# A minibinder against a Rickettsiales SH3b domain

The surface this binder covers is a stretch of lysine-rich strands and loops, broken by a few aromatic and aliphatic side chains. It belongs to an SH3b domain-containing protein from a Rickettsiales bacterium. Every structure and binding effect described here is computed rather than measured.

Target sequence: MHFFYKFIIFIYIIHPQISFTKPEKIKKFYSTKYNEVNLRNGPGVNYFIVGKFLKKGIPVLVIDEFQGWKRIINFLGKEGWISDSQLSKKKYGITTKSNVAMKSFPKKNSKTKLILGNNLNFKIKKCINNWCKISVKNKIGWVSKSDFWGVF

Starting binder: MKVKIFDIDIEQIGEKPNGWGVIATVIFSSGKKELYREIRIKKGLTKKQAKKLLKKLEKELKQ

Structure prediction before any mutation:
């Protein structure tokens, strides 16, 4: 009795810490494909809906997959499962601070074209070093990777 | 003086439906000095017309 209990506790203490070191195994950014995307607590339609994305083009980080479902983390650290059919490989970002400058060139001292608010999502066209070319309100500009979430 | 087209794309710079233009970001350099400018190559286009012109110009710039 005490032997099995102590053995189980010992294995649990060792193995849970190993599990926390594997979140980087599958790391790809996807985005929400529709203006309504269900977040579930498991990989299937029989699992409870625990959240809902209400906007197309919200970036998510895929950290696991199972039989047509992807486990994701969003920019707020919320986890859950989304069906493959509700995700897109299109690249999007979302601002993580207020007063984000969208620049005319990928340079800190270039002209500011727009000031972006917090939690604003945008399509990413390409990235060069620490800058990404984005589209907002049908205008084109560059934002620093330090000001948004959605790319490595 | 040297001229480099850094990037080219379309933007909405006016009202629908003909508010689209093709915008180039250009670097003019002479010696140690560089000048960075956005230049409107064309305006007064629909989005479809702007995309078509952009593709044509991108193809020509790769030559």
């Amino acid at each position: 009795m005490h032997f099995f209990y102590k053995f189980i506790i010992f294995i649990y203490i060792i193995h849970p810490q190993i599990s926390f070191t594997k979140p980087e195994k599958i790391k790809k950014f996807y985005s929400t494909k529709y203006n309504e995307v269900n977040l579930r607590n498991g990989p299937g339609v029989n699992y409870f809906i625990v959240g809902k994305f209400l906007k197309k083009g919200i970036p998510v980080l895929v950290i696991d997959e199972f039989q047509g479902w992807k486990r994701i983390i969003n920019f707020l650290g919320k986890e859950g499962w989304i069906s493959d059919s509700q995700l897109s490989k299109k690249k999007y970002g979302i601002t993580t601070k207020s007063n984000v400058a969208m620049k005319s060139f990928p340079k800190k001292n270039s002209k500011t074209k727009l000031i972006l608010g917090n939690n604003l999502n945008f399509k990413i066209k390409k990235c060069i070093n620490n800058w990404c070319k984005i589209s907002v309100k049908n205008k084109i500009g560059w934002v620093s990777k330090s000001d948004f979430w959605g790319v490595f | 003086m040297k001229v480099k087209i850094f990037d080219i794309d379309i933007e909405q710079i006016g009202e629908k439906p003909n508010g689209w233009g093709v915008i180039a970001t250009v670097i003019f350099s002479s010696g140690k000095k560089e000048l960075y400018r956005e230049i409107r190559i064309k305006k007064g286009l629909t989005k479809k017309q702007a995309k078509k012109l952009l593709k044509k110009l991108e193809k020509e710039l790769k030559q």

The 63-residue binder presents three strands. The first pairs its backbone with the target's Asn138 and offers acidic side chains to target Lys113, Lys125, Lys126 and Lys133. All three contribute side chains around target Phe105.

## E34D and Y36W

The binder's Tyr36 rests against target Phe105 and Lys107, hydrogen-bonding to the latter, while Glu34 makes no lasting contact. We'd expect this mutant to bind more strongly than the starting design, so it becomes the current lead. Trp36 gives up the hydrogen bond but also reaches target Pro106. Binder Phe6 shifts from Phe105 to target Ile128, and binder Glu38 picks up Phe105. The broader ring may suit this loop, though E34D could contribute.

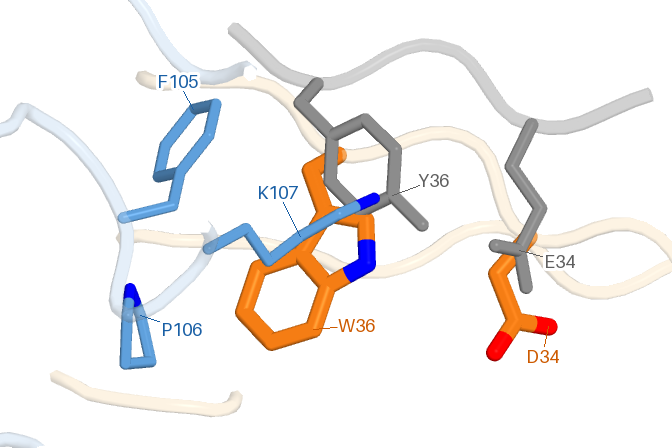
Y36W and E34D with target Phe105, Pro106 and Lys107; old side chains are gray, new ones orange and target residues blue. Throughout, dashed lines are the polar contacts of just the one model drawn; some don't hold up in repeat predictions, and the text doesn't count them.

## I8Y and Q12E

Binder Ile8 grazes target Lys133, while Gln12 hydrogen-bonds to target Asn138 and Lys139. Engineered into the current lead, these swaps loosen predicted binding. Both new residues keep those contacts, and only binder Asp7's packing against Lys133 disappears, which leaves the decline largely unexplained.

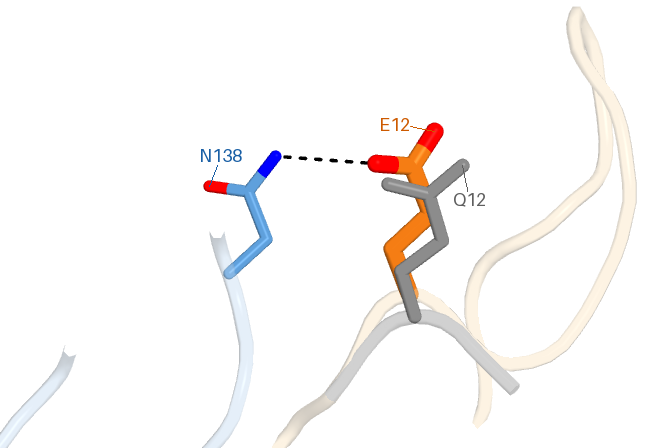
Q12E beside target Asn138.

## I13K and W36R

Binder Ile13 brushes target Lys139, and Trp36 covers target Phe105, Pro106 and Lys107. Given these swaps, the binder is predicted to bind worse. Lys13 has no steady partner, Arg36 loses Pro106 and puts positive charge near Lys107, and binder Phe6 trades Ile128 for Phe105. The rearrangement may be costly, but neither swap can be singled out.

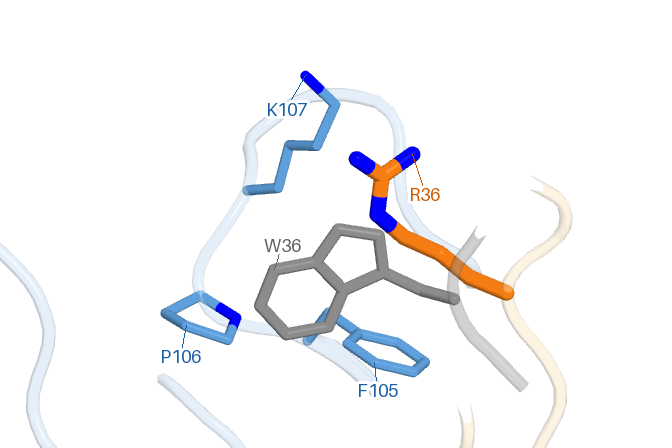
W36R with target Phe105, Pro106 and Lys107.

## W36M, R40N and E58K

Of these binder residues, only Trp36 steadily touches the target, along the Phe105 loop. Should the swaps be adopted, the target is predicted to be held far more weakly. No reliable complex emerges. Methionine may cover the loop poorly, or the other swaps may unsettle the binder.

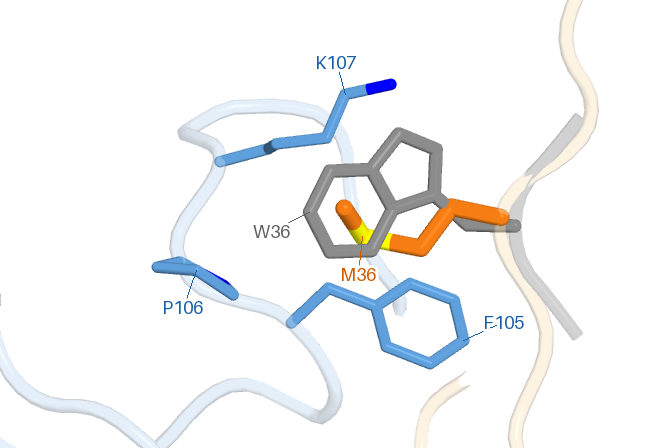
W36M overlaid on the earlier pose, with target Phe105, Pro106 and Lys107.

## Q12R and R37E

Binder Gln12 bonds to target Asn138 through both backbone and side chain, and Arg37 skims target Phe105. When introduced, this pair impairs modelled binding. Arg12 keeps the backbone pairing but loses the side-chain hydrogen bond, a plausible cost, while Glu37 stays peripheral.

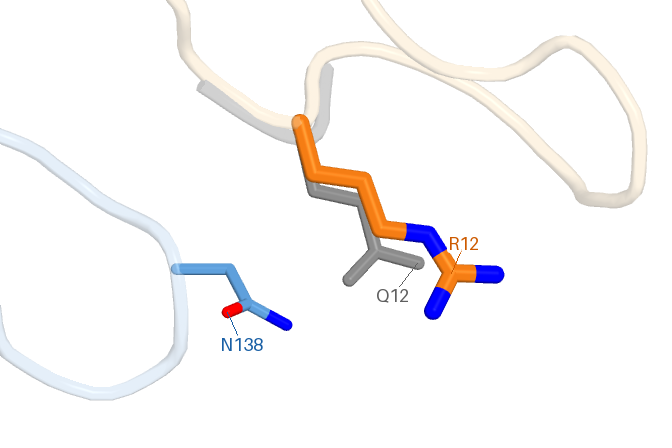
Q12R beside target Asn138.

## T25S, S29K and W36R

Binder Thr25 and Trp36 both lean on target Phe105, whereas Ser29 has no steady contact. We'd expect this mutant to bind more strongly than the current lead, and all three swaps carry forward. Arg36 again lies against Phe105 and Lys107 despite the like charge. This time binder Phe6 holds both Phe105 and Ile128, and binder Glu38 moves from Phe105 onto target Ser104 and Lys113. The smaller Ser25 may leave room for this arrangement; evidently W36R's outcome depends on the swaps accompanying it.

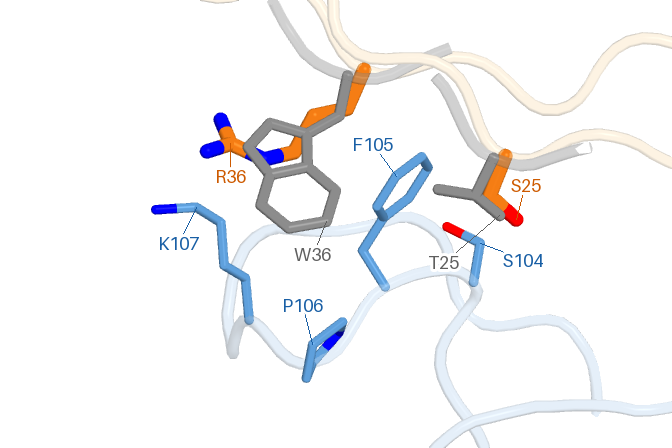
W36R and T25S with target Ser104, Phe105, Pro106 and Lys107.

## D9W, W20T and R37F

Binder Asp9 forms salt bridges with target Lys125 and Lys133 and touches Ile140. Trp20 lies against target Asn138, and Arg37 skims Phe105. Engineered into the current lead, these swaps greatly loosen predicted binding, leaving no dependable pose. Tryptophan cannot replace Asp9's charge, and threonine probably covers less of Asn138.

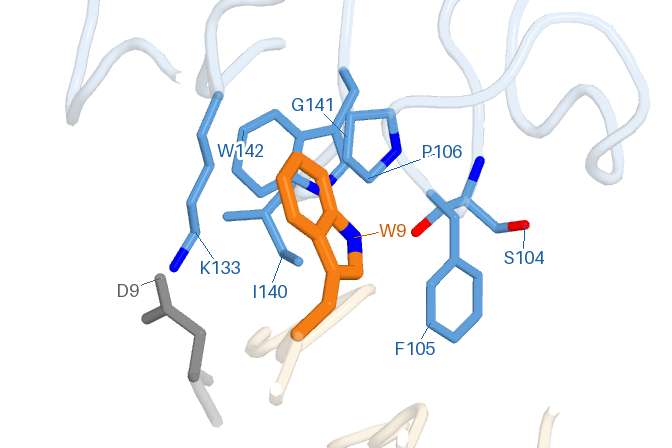
D9W overlaid on the earlier pose, with target residues including Phe105, Lys133, Ile140 and Trp142.

## I8E, D9G and K47T

Binder Ile8 grazes target Lys133, Asp9 bridges it and Lys125, and the helix's Lys47 has no regular partner. With these swaps, the binder is expected to bind far worse. Its placement becomes uncertain. An acid at position 8 apparently cannot rescue this mutant, perhaps because neighbouring strand side chains point in opposite directions.

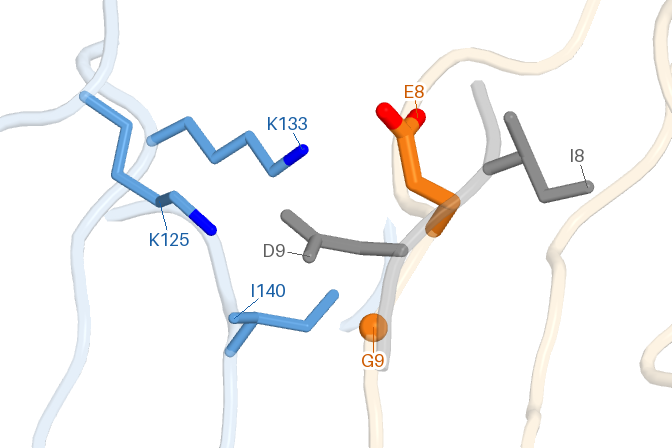
D9G and I8E overlaid on the earlier pose, with target Lys125, Lys133 and Ile140.

## D9P, S25D and R37K

Binder Asp9 pairs with the target's lysines, Ser25 meets target Phe105, and Arg37 lies at that ring's edge. Should these swaps be adopted, we'd expect a much weaker hold on the target. No convincing pose remains. Proline removes the charge and probably distorts the strand, while Asp25 would crowd a carboxylate against a hydrophobic ring.

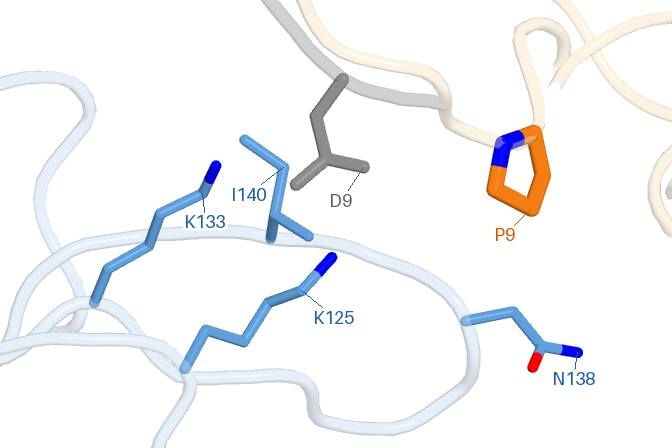
D9P overlaid on the earlier pose, with target Lys125, Lys133, Asn138 and Ile140.

## D9Q and E11Y

Alongside Asp9's salt bridges, binder Glu11 pairs with target Lys113, packs against Lys139 and Ile140, and hydrogen-bonds to Ile140's backbone. Introduced together, the swaps severely impair predicted binding. The complex is no longer well defined, suggesting that neutral polar groups cannot stand in for these acids.

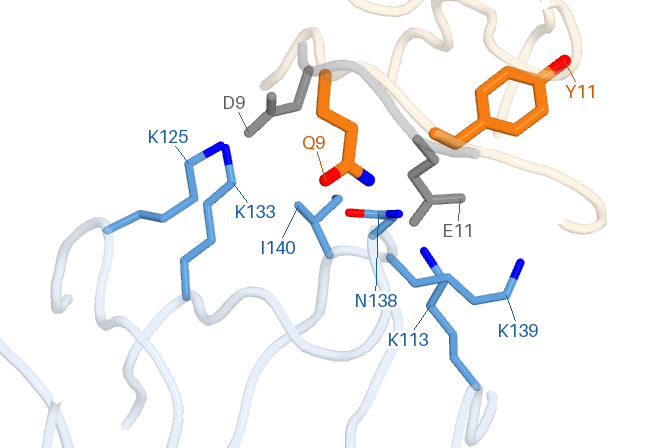
D9Q and E11Y overlaid on the earlier pose, with target residues including Lys113, Lys125 and Lys133.

## I8T and Q12F

Binder Ile8 lies at the fringe of target Lys133, and Gln12 packs against and bonds to target Asn138. For this mutant, we'd expect weaker binding than the current lead's. Thr8 gains a backbone hydrogen bond to Lys133, but Phe12 loses the side-chain contacts with Asn138, and binder Glu11 slips off Ile140. The losses seem to outweigh the gain.

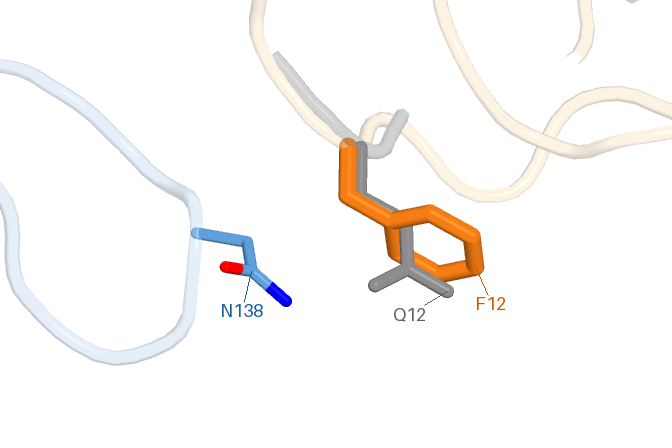
Q12F beside target Asn138.

## E11K, R36K and R37M

Binder Glu11 pairs with target Lys113, Arg36 lies along target Phe105 and Lys107, and Arg37 skims Phe105. Engineered into the current lead, these swaps sharply loosen modelled binding, with no trustworthy pose. The charge reversal is the likeliest cause, since Lys11 would face target lysines.

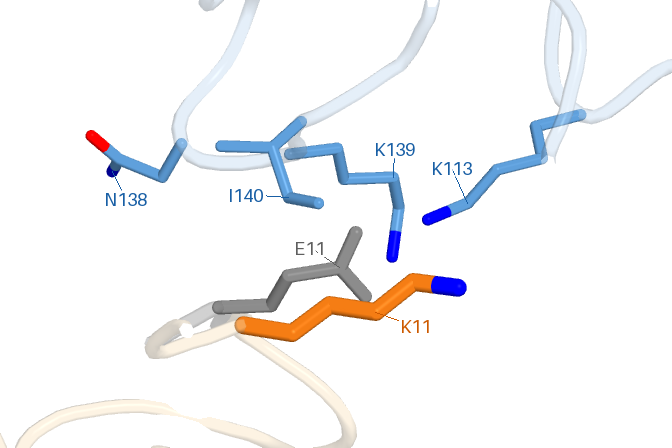
E11K overlaid on the earlier pose, with target Lys113, Asn138, Lys139 and Ile140.

## F6D, R37F and E38Q

Binder Phe6 nestles among target Phe105, Pro106, Ile128 and Trp142. Arg37 is peripheral, and Glu38 forms a salt bridge with target Lys113. Given these swaps, the binder is predicted to bind far worse. It is modelled in a different pose, with Gln38 against the target's Gly44, Val45 and Asn46. Losing both an aromatic anchor and a charge pair probably makes the original site unattractive.

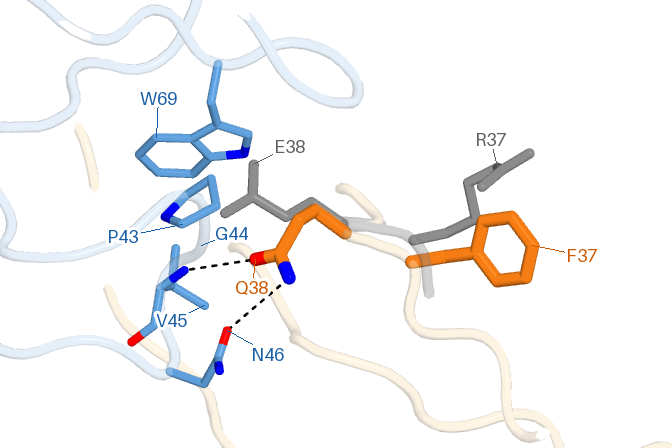
E38Q and R37F, with the old binder overlaid on the new pose, near target Pro43, Gly44, Val45, Asn46 and Trp69.

## E11R, Q12R and I13P

These consecutive binder residues run along target Asn138, Lys139 and Ile140, with Glu11 also reaching Lys113. Should the swaps be adopted, the target is predicted to be held far more weakly. The binder finds no clear position. Added positive charge probably repels the lysines, and proline may disturb the adjoining backbone pairing.

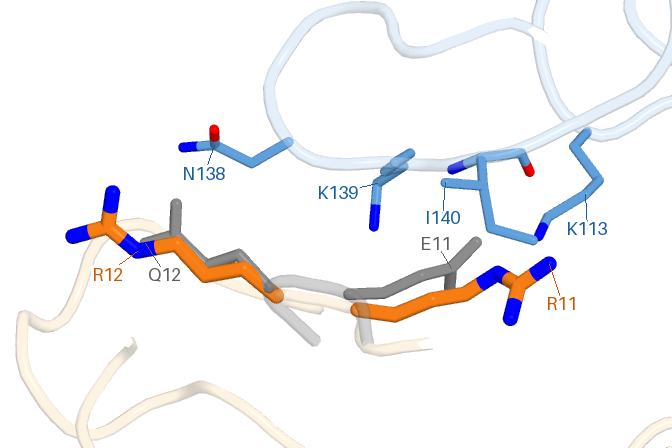
E11R and Q12R overlaid on the earlier pose, with target Lys113, Asn138, Lys139 and Ile140.

## I10P, I13A and E38K

Binder Ile10 and Ile13 lightly touch target Ile140 and Lys139, respectively, while Glu38 pairs with target Lys113. When introduced, these swaps badly impair computed binding, and no credible complex forms. Either a mid-strand proline or a lysine facing Lys113 could account for that.

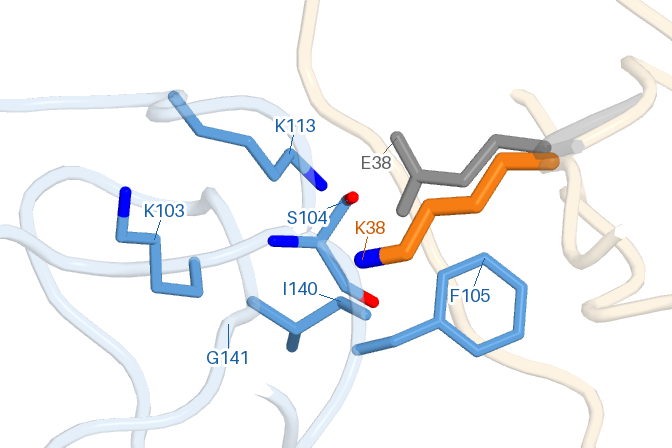
E38K overlaid on the earlier pose, with target residues including Ser104, Phe105 and Lys113.

## F6G, D9S and R37H

Binder Phe6 fills the patch around target Trp142, Asp9 bridges target Lys125 and Lys133, and Arg37 borders the site. We'd expect this mutant to bind far more weakly than the current lead. Its pose is unresolved, plausibly because the aromatic packing and Asp9's salt bridges vanish together.

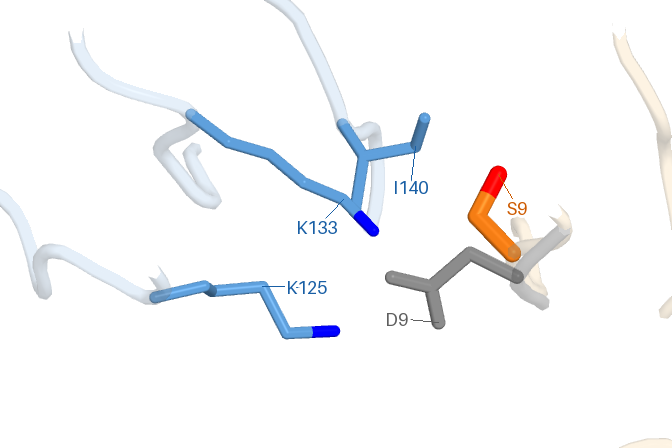
D9S overlaid on the earlier pose, with target Lys125, Lys133 and Ile140.

## I13K, G14D and R40Y

Binder Ile13 brushes target Lys139, while Gly14 and Arg40 make no lasting contact. Engineered into the current lead, these swaps tighten predicted binding, and all three are kept. The new residues add no direct contacts, but binder Ile23 now packs against target Ile140. The benefit may be indirect, through loop shape or charge balance, and I13K has also appeared in a mutant predicted to be weaker.

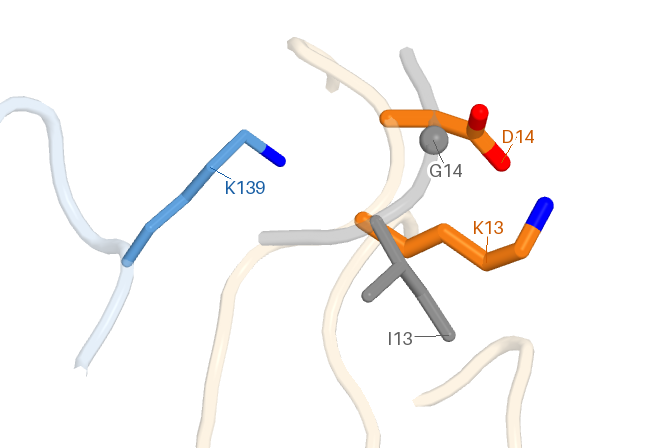
I13K and G14D near target Lys139.

## I23L and E38M

Binder Ile23 rests on target Ile140, and Glu38 touches target Ser104 while pairing with Lys113. With these swaps, the binder is expected to bind worse. Leu23 and Met38 preserve the packing, but the salt bridge is gone, suggesting that charge matters at position 38.

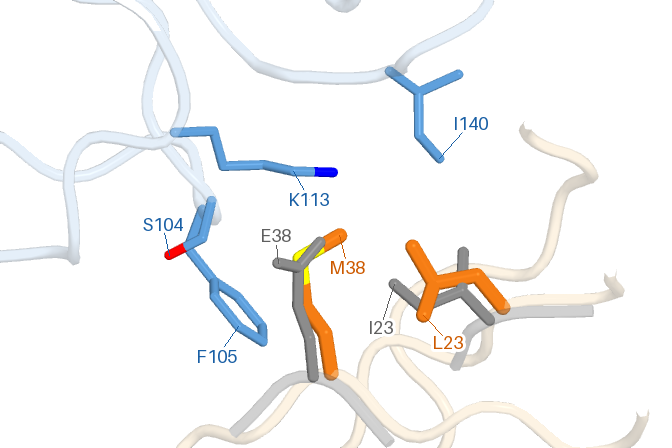
E38M and I23L with target Ser104, Phe105, Lys113 and Ile140.

## F6L and Q12H

Binder Phe6 contacts target Phe105, Pro106, Ile128 and Trp142, and Gln12 bonds to target Asn138. Should these swaps be adopted, we'd expect the target to be held far more weakly. Leu6 only grazes Phe105, and His12 keeps just the backbone hydrogen bonds. Other position 12 mutants that lose the same side-chain bond suffer less, so the missing aromatic ring is probably the larger cost.

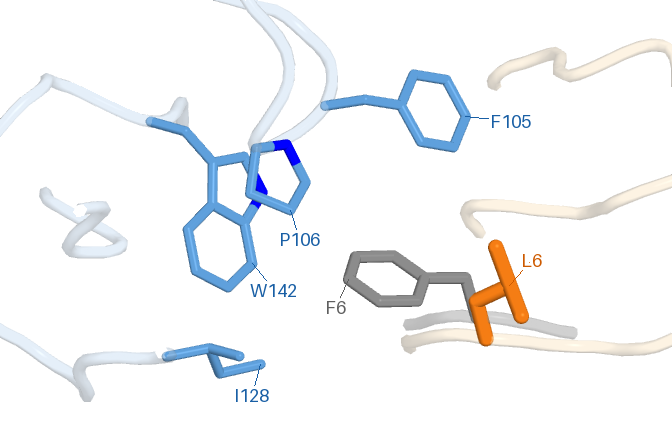
F6L with target Phe105, Pro106, Ile128 and Trp142.

## The final design

The best design is the lead that acquired I13K, G14D and R40Y, and it also carries T25S, S29K, E34D and Y36R relative to the start. It is predicted to bind far better than the starting binder, with a confidently modelled interface.

Final binder: MKVKIFDIDIEQKDEKPNGWGVIASVIFKSGKKDLRREIYIKKGLTKKQAKKLLKKLEKELKQ

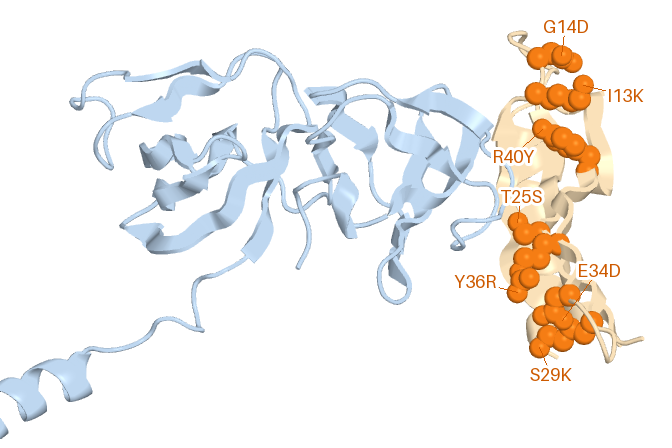
The final complex, with the target pale blue, the binder pale orange and side chains that differ from the start as orange spheres.

## What this target wants

The predictions favor acids facing the target's lysines: binder Asp7 and Asp9 toward Lys125, Lys126 and Lys133, and Glu11 and Glu38 toward Lys113. They also favor an aromatic ring at binder position 6, filling the patch formed by target Phe105, Pro106, Ile128 and Trp142. Glutamine at binder position 12 suits target Asn138, while binder Trp20 and Ile23 pack against Asn138 and Ile140.

Around target Phe105 there is more latitude: a small serine at binder position 25 and either tryptophan or arginine at 36 appear in improved designs, depending on context.

The predictions argue against neutralizing or reversing the acids at binder positions 9, 11 and 38, shrinking Phe6, replacing Gln12 or putting proline in the first strand. Because every mutant combines swaps, these preferences rest on recurring patterns rather than isolated effects.